A phenylalanine on one of the target's helices sits where this nanobody's binding loops converge, with other aromatic side chains and charged residues nearby. The target is cytochrome b pre-mRNA-processing protein 3 from Limimonas halophila. Every structure and outcome here is computed, and none has been measured.

Target sequence: MLGRMFRRKQPEADMARALYDRVVEQARAPVFYRDLGVPDTLDGRFDAIVLHATLVIRRLQRAANPLAERGQALFDTLVDDMDRSLREMGAGDLGVAPRVKRMAQGFYGRFDAYGRALDGEGDLCDALARNLYGTVATPDPRALELMAAYVRREAERLDSMPDDAFQGTAQVFGDPPAVGAEVGGAVD

Starting nanobody: QVQLVETGGGLVQAGGSLRLSCAASGNILLIYSAGWYRQAPGKQRELVAAIGIFGATKYADSVQGRFTISRDNAKNAVYLQMNSLTPEDTAVYFCNARDRVTSSGRGGYDYWGQGTQVTVSS

Predicted starting complex, target first:
Amino acid sequence: MLGRMFRRKQPEADMARALYDRVVEQARAPVFYRDLGVPDTLDGRFDAIVLHATLVIRRLQRAANPLAERGQALFDTLVDDMDRSLREMGAGDLGVAPRVKRMAQGFYGRFDAYGRALDGEGDLCDALARNLYGTVATPDPRALELMAAYVRREAERLDSMPDDAFQGTAQVFGDPPAVGAEVGGAVD
Amino acid sequence: QVQLVETGGGLVQAGGSLRLSCAASGNILLIYSAGWYRQAPGKQRELVAAIGIFGATKYADSVQGRFTISRDNAKNAVYLQMNSLTPEDTAVYFCNARDRVTSSGRGGYDYWGQGTQVTVSS
């Protein structure tokens, strides 16, 4: 009893939850759905979260511990959130566990595909078409290019940030894409 | 079914190096973390090193700076590079893989290898 009265360190789970909340906040920006063609469905909303979580986890993996371990905690928070959402939609226990495992496998595949593309070992537009727009029969090539530019911008932004930027509650992403703004304007 | 097979153990002189390998049958992408444990005679099994699905690592204080855990997802393998070995590192080394996804505790299993002997002579 007495030991519980002493202040203990804030759990790593609280820091991972705060960072996850920033990921979800960014992924919910209306521009992705209204203007960039991400399906406004459970799958599309999840895929946008996975994209943004990938960018953060990729950055965290390159940091010194304990920050590098936070990438795993962020992933675990994402999976817990999905498990809760499936249960709230009435999925039974038998239906939730297999779906969570498939989601975790799908997450790692997306993480690898986006990471390889950002490292120059793949085409980022192809990775986005398959993994963000997977339920869209013919993704708009202009939306793919705008999304790829946004993803590269945010990957570079995250890489430039000091480690301590990831320990608070502040947003780590820049502004969502600005539709109608043509980067490089004079060239189509 | 996941099956873990360790290789790379043996006898080595103090100051030497060994590289342990653990090959997992099946898709290692289902395994959220992997690690190496060791058990010396008369002691409890202790964590040596762990690696997460995204490559974050953890080390026991006694091996920090001398041992390096890594994974190769293309080969479904986990490695432990052991440098600057001392007789205190003598133990049976076990590969472990965990399929737990979350702290919720749902449906997770630990898989263990048979163990490989590492003996460091003075």

Numbering runs sequentially along each chain, not by an antibody scheme, and all mutations are in the nanobody.

## Isoleucine in CDR2, lysine in CDR3

What is the net effect of Phe54 to Ile with Arg106 to Lys? A predicted loss in binding against the starting design. Phe54 normally nestles among the target's Ile57, Gln61, Phe75, Phe107, Tyr108 and Phe111, while Arg106 sits near the like-charged target Arg87. The candidate has no reliable pose. Losing the ring from that aromatic pocket is a plausible cause, though neither mutation is isolated.

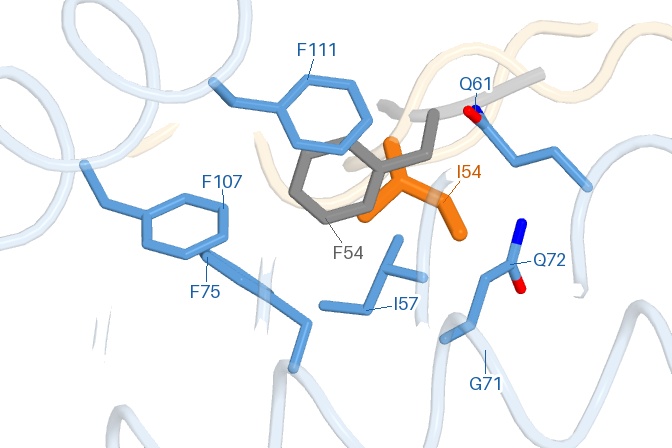
Phe54 to Ile near target Phe75, Phe107 and Phe111, with the old side chain gray, the new one orange and target residues blue. The close-ups each come from a single predicted structure, whose polar contacts are dashed; the text goes by what most predictions agree on, which may be fewer bonds.

## Tyrosine at 54

Can Phe54 to Tyr out-bind the starting design? No, it is predicted to fall short, and its placement is uncertain. Tyrosine adds only a hydroxyl, which suggests that this largely nonpolar pocket is particular about shape and polarity.

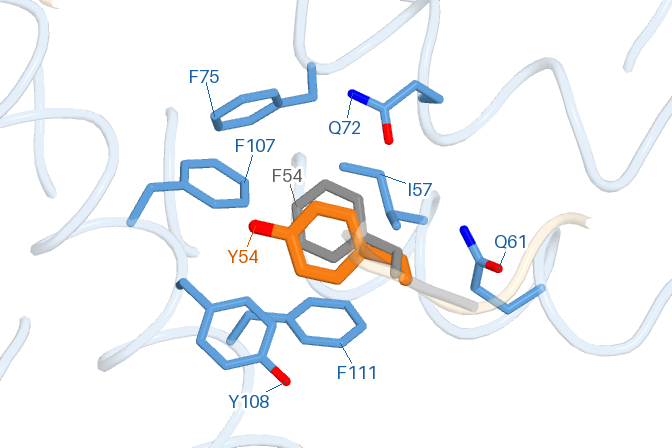
Phe54 to Tyr, overlaid on the earlier pose, near target Ile57, Phe107 and Phe111.

## Serine at 54

After Phe54 to Ser, does the nanobody attach better? No, it is expected to attach less well. No clear pose emerges, and the small, polar serine probably leaves the ring's space unfilled.

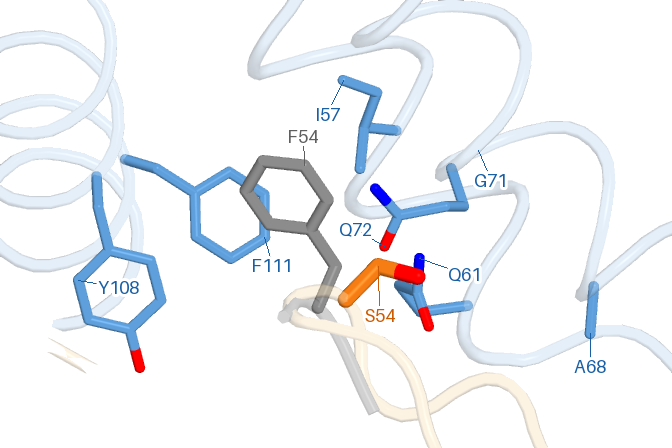
Phe54 to Ser, overlaid on the earlier pose, near target Gln61, Tyr108 and Phe111.

## Alanine at 107

How is binding affected by Gly107 to Ala? Negatively, the prediction says. This CDR3 glycine has no lasting contact with the target and the candidate cannot be placed reliably, so contacts do not explain the loss.

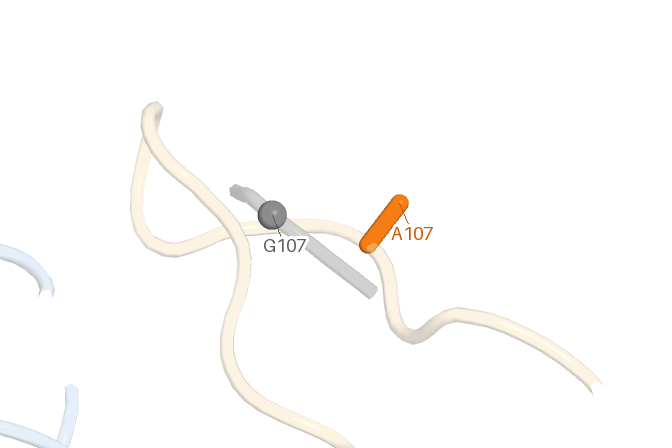
Gly107 to Ala, overlaid on the earlier pose, with no target residue close enough to draw.

## Asparagine at 54, valine at 102

What comes of combining Phe54 to Asn with Thr102 to Val? A net loss in modeled binding, with no settled pose. Asparagine offers the aromatic pocket a polar amide, and valine lacks the hydroxyl that lets Thr102 hydrogen-bond to target Asp80. Either could hurt.

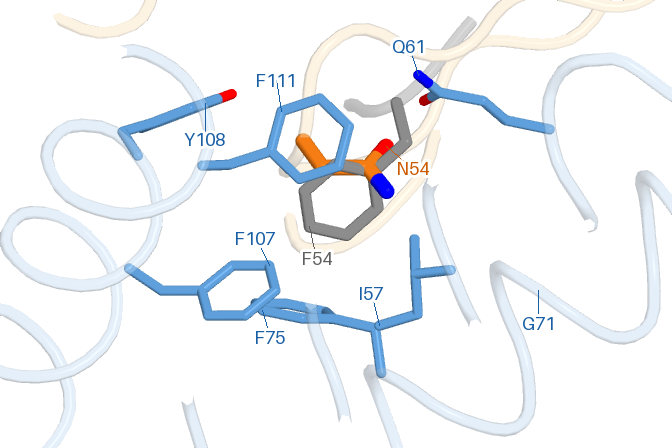
Phe54 to Asn near target Phe75, Phe107 and Tyr108.

## Isoleucine at 57, glutamine at 106

Can Thr57 to Ile with Arg106 to Gln beat the starting design? No, its predicted binding is weaker. Thr57 in CDR2 bonds to target Asn65 through its backbone, which isoleucine retains, and glutamine should ease repulsion from target Arg87. With the new pose uncertain, the loss goes unexplained.

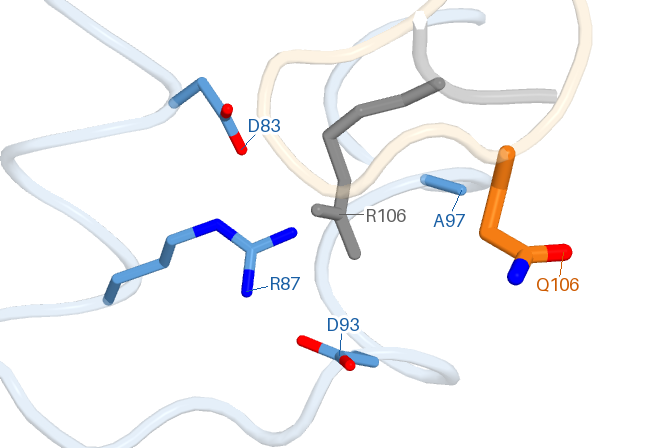
Arg106 to Gln, overlaid on the earlier pose, near target Asp83, Arg87 and Asp93.

## Alanine at 32, serine at 54

Do Tyr32 to Ala and Phe54 to Ser make the nanobody attach better? No, it attaches less well in the model and finds no dependable pose. Tyr32 in CDR1 and Phe54 both rest against target Phe75, so the pair likely strips away much of the packing there.

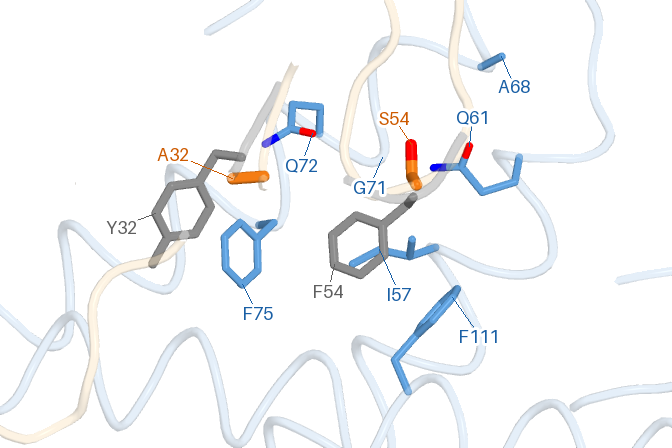
Tyr32 to Ala and Phe54 to Ser, overlaid on the earlier pose, near target Gln72 and Phe75.

## Glutamine at 29, tryptophan at 54

How does binding respond to Leu29 to Gln with Phe54 to Trp? It is predicted to weaken, and the pose is unresolved. Leu29 in CDR1 has no consistent target contact at this stage. Tryptophan may fit the pocket poorly, but the two effects cannot be separated.

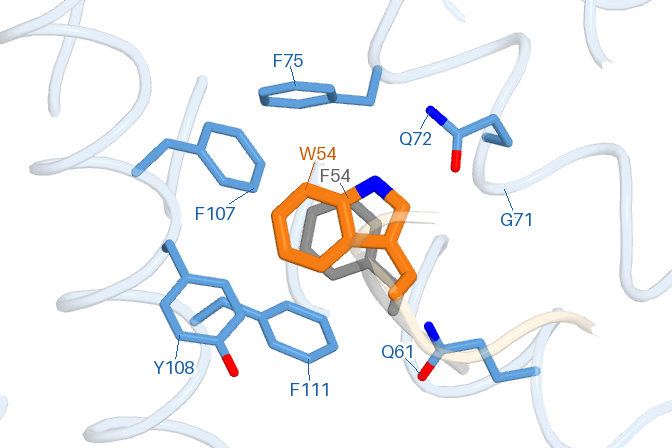
Phe54 to Trp near target Phe75, Tyr108 and Phe111.

## Glutamine at 30, valine at 54

What is the net effect of Leu30 to Gln with Phe54 to Val? A computed loss in binding, without a trustworthy pose. Glutamine may disturb the packing of Leu30 against target Gln105, and valine is probably too short to replace the ring.

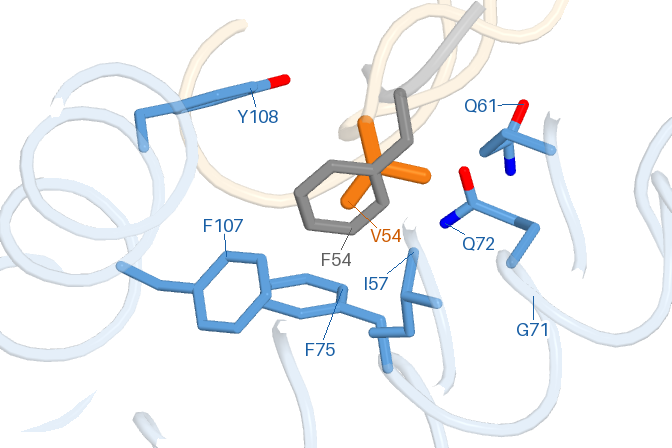
Phe54 to Val near target Ile57, Phe75 and Phe107.

## Histidine at 102

Can Thr102 to His out-bind the starting design? No, the prediction is roughly a tie, so it is not kept. Threonine's hydrogen bond and packing with target Asp80 disappear, and histidine only grazes target Ala97. A new salt bridge from the nanobody's Arg100 to target Asp76 may compensate.

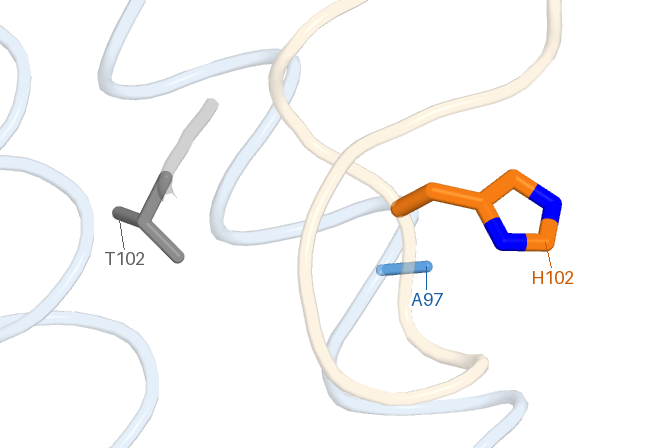
Thr102 to His near target Ala97, with the old nanobody overlaid on the new pose.

## Tyrosine at 54, valine at 104

Does the nanobody hold on better after Phe54 to Tyr and Ser104 to Val? No, its expected grip is weaker and its placement unclear. Ser104 only brushes target Asp80 and Asp83. Tyrosine is already unfavorable alone, and valine does not rescue it.

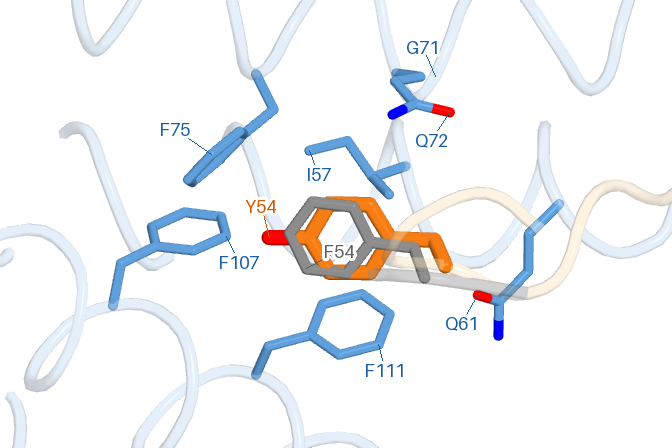
Phe54 to Tyr near target Gln61, Phe75 and Phe111.

## Lysines in CDR3

How is binding affected by Thr102 to Lys with Ser103 to Lys? Negatively, in the model. Positive charges look well matched to target Asp80, which Thr102 bonds to and Ser103 skims, yet no convincing pose forms. Opposite charge alone seems insufficient.

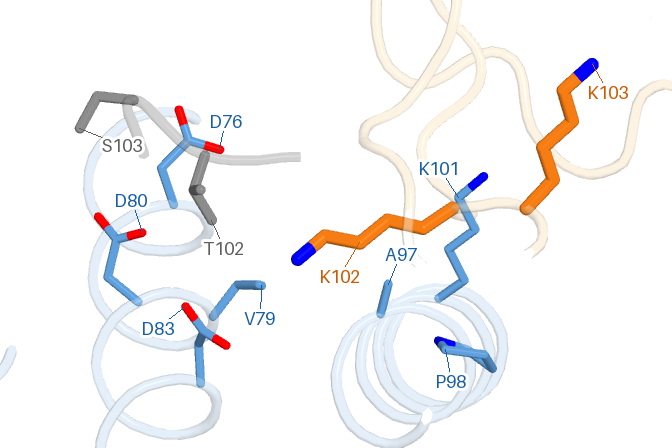
Thr102 to Lys and Ser103 to Lys, overlaid on the earlier pose, near target Asp76, Asp80 and Lys101.

## Tyrosine at 52, asparagine at 98

What is the overall result of Gly52 to Tyr with Arg98 to Asn? A predicted gain in binding, making this the best design so far. Where glycine in CDR2 hardly reaches target Gln72, tyrosine lies against the target's Phe6, Arg8 and Gln72 and hydrogen-bonds to the Phe6 backbone. Position 98 goes from no stable contact to a light touch on target Leu2.

Elsewhere, the nanobody's Val101 gains packing on target Lys101, and its Ile53 loses a backbone hydrogen bond to target Gln72. Engaging the target's N-terminal loop may explain the gain, though neither mutation is tested alone. Both carry forward.

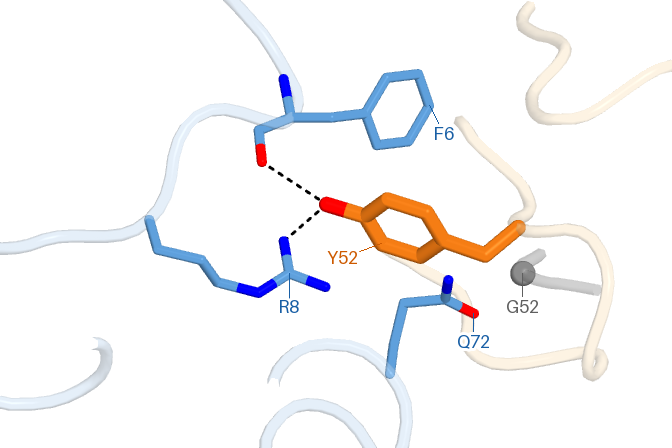
Gly52 to Tyr near target Phe6, Arg8 and Gln72.

## Arginine at 103, aspartate at 107

Can Ser103 to Arg with Gly107 to Asp out-bind the best design so far? Yes, by a large predicted margin, and both mutations are kept. Ser103, by now hydrogen-bonded to target Asp80, gives way to an arginine that forms a salt bridge there, despite the like-charged target Arg4 nearby. Unlike the glycine, Asp107 reaches the target, packing against Ala97 and Lys101 and making a salt bridge and a backbone hydrogen bond with that lysine.

The nanobody's Leu30 also gains packing on target Ala104, as do its Ser33 and Leu47 on target Leu2, and its Arg106 is no longer near target Arg87. In exchange, Tyr52 stops packing on target Phe6 and Thr57 loses its bond to target Asn65. The complementary charge pairs probably drive the gain, but their shares are unknown.

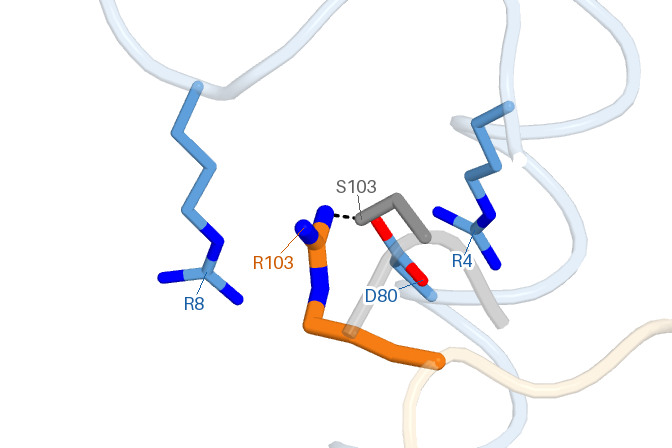
Ser103 to Arg near target Arg4, Arg8 and Asp80.

## Phenylalanine at 30

After Leu30 to Phe, does the nanobody attach better? No, modeled binding is about as before, so leucine stays. Both side chains lie against target Gln105 and Tyr108, but the ring gives up target Ala104. Extra bulk appears to buy nothing.

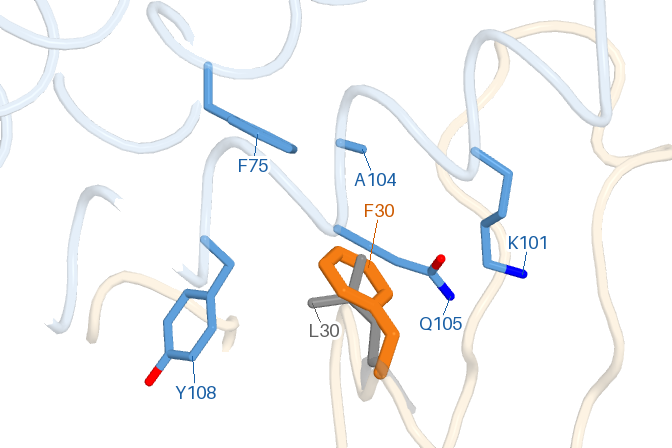
Leu30 to Phe near target Ala104, Gln105 and Tyr108.

## Tyrosine at 54, serine at 96

How does binding change with Phe54 to Tyr and Asn96 to Ser? It is predicted to fall far below that of the best design so far, with no credible pose. Phe54 occupies the aromatic pocket and bonds through its backbone to target Gln72, while Asn96 scarcely meets target Leu2. Given its earlier result alone, tyrosine is the likelier cause.

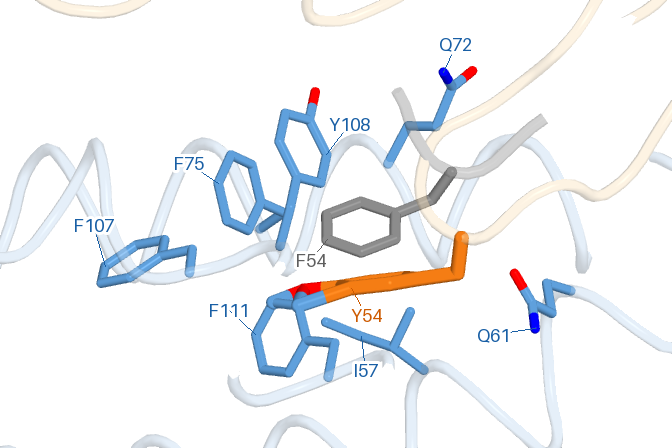
Phe54 to Tyr near target Phe75, Phe107 and Tyr108.

## Proline at 29

What is the net effect of Leu29 to Pro? A gain in predicted binding, and the mutation is kept. Leu29 by now rests on target Gln105, which proline only grazes, and the nanobody's Ser33 and Tyr37 lose their packing on target Leu2. These contacts do not explain the gain. Proline restricts the backbone and might steady CDR1, but that is conjecture.

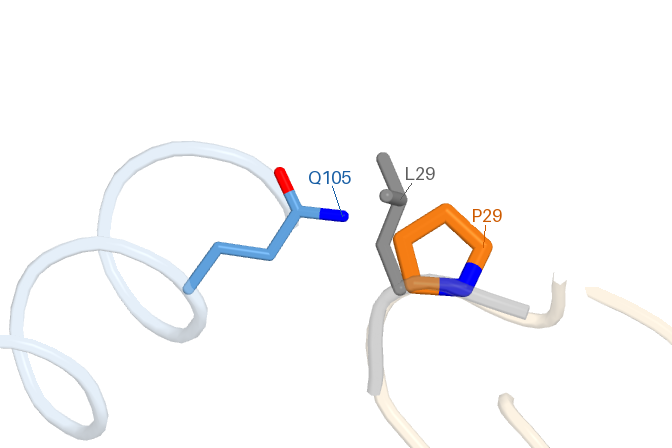
Leu29 to Pro near target Gln105.

## What this target wants

The best design overall combines Leu29 to Pro, Gly52 to Tyr, Arg98 to Asn, Ser103 to Arg and Gly107 to Asp. It has a confidently modeled interface and is predicted to bind far better than the start.

Final nanobody: QVQLVETGGGLVQAGGSLRLSCAASGNIPLIYSAGWYRQAPGKQRELVAAIYIFGATKYADSVQGRFTISRDNAKNAVYLQMNSLTPEDTAVYFCNANDRVTRSGRDGYDYWGQGTQVTVSS

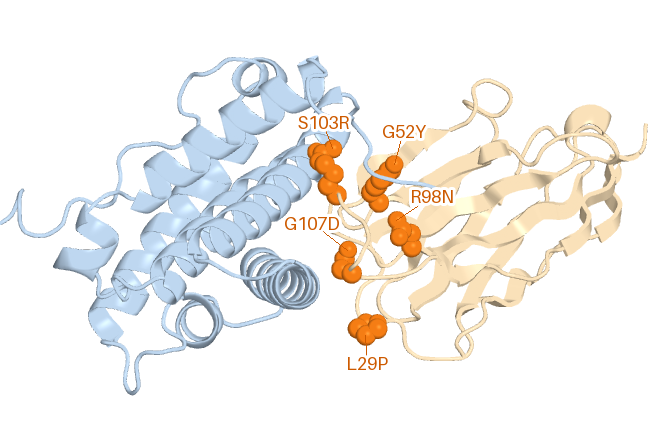
The whole final complex, with the target pale blue, the nanobody pale orange and side chains that differ from the start as orange spheres.

The predictions favor a nanobody anchored by phenylalanine at 54, in the pocket lined by the target's Ile57, Phe75, Phe107, Tyr108 and Phe111. Around it, the nanobody's Tyr32 meets target Phe75 and Asp76, and a hydrophobic side chain at 30, leucine or phenylalanine, covers target Gln105 and Tyr108. Tyrosine at 52 with asparagine at 98 engages the target's N-terminal loop, and proline is preferred to leucine at 29.

In CDR3, the predictions favor well-placed charges: arginine at 103 facing target Asp80, and aspartates at 99 and 107 beside target Lys101. They argue against paired lysines at 102 and 103, alanine at 107, and isoleucine at 57 combined with glutamine at 106. Above all, they favor leaving Phe54 alone, since every candidate that replaces it, whether with something smaller, larger or more polar, is predicted to bind less well.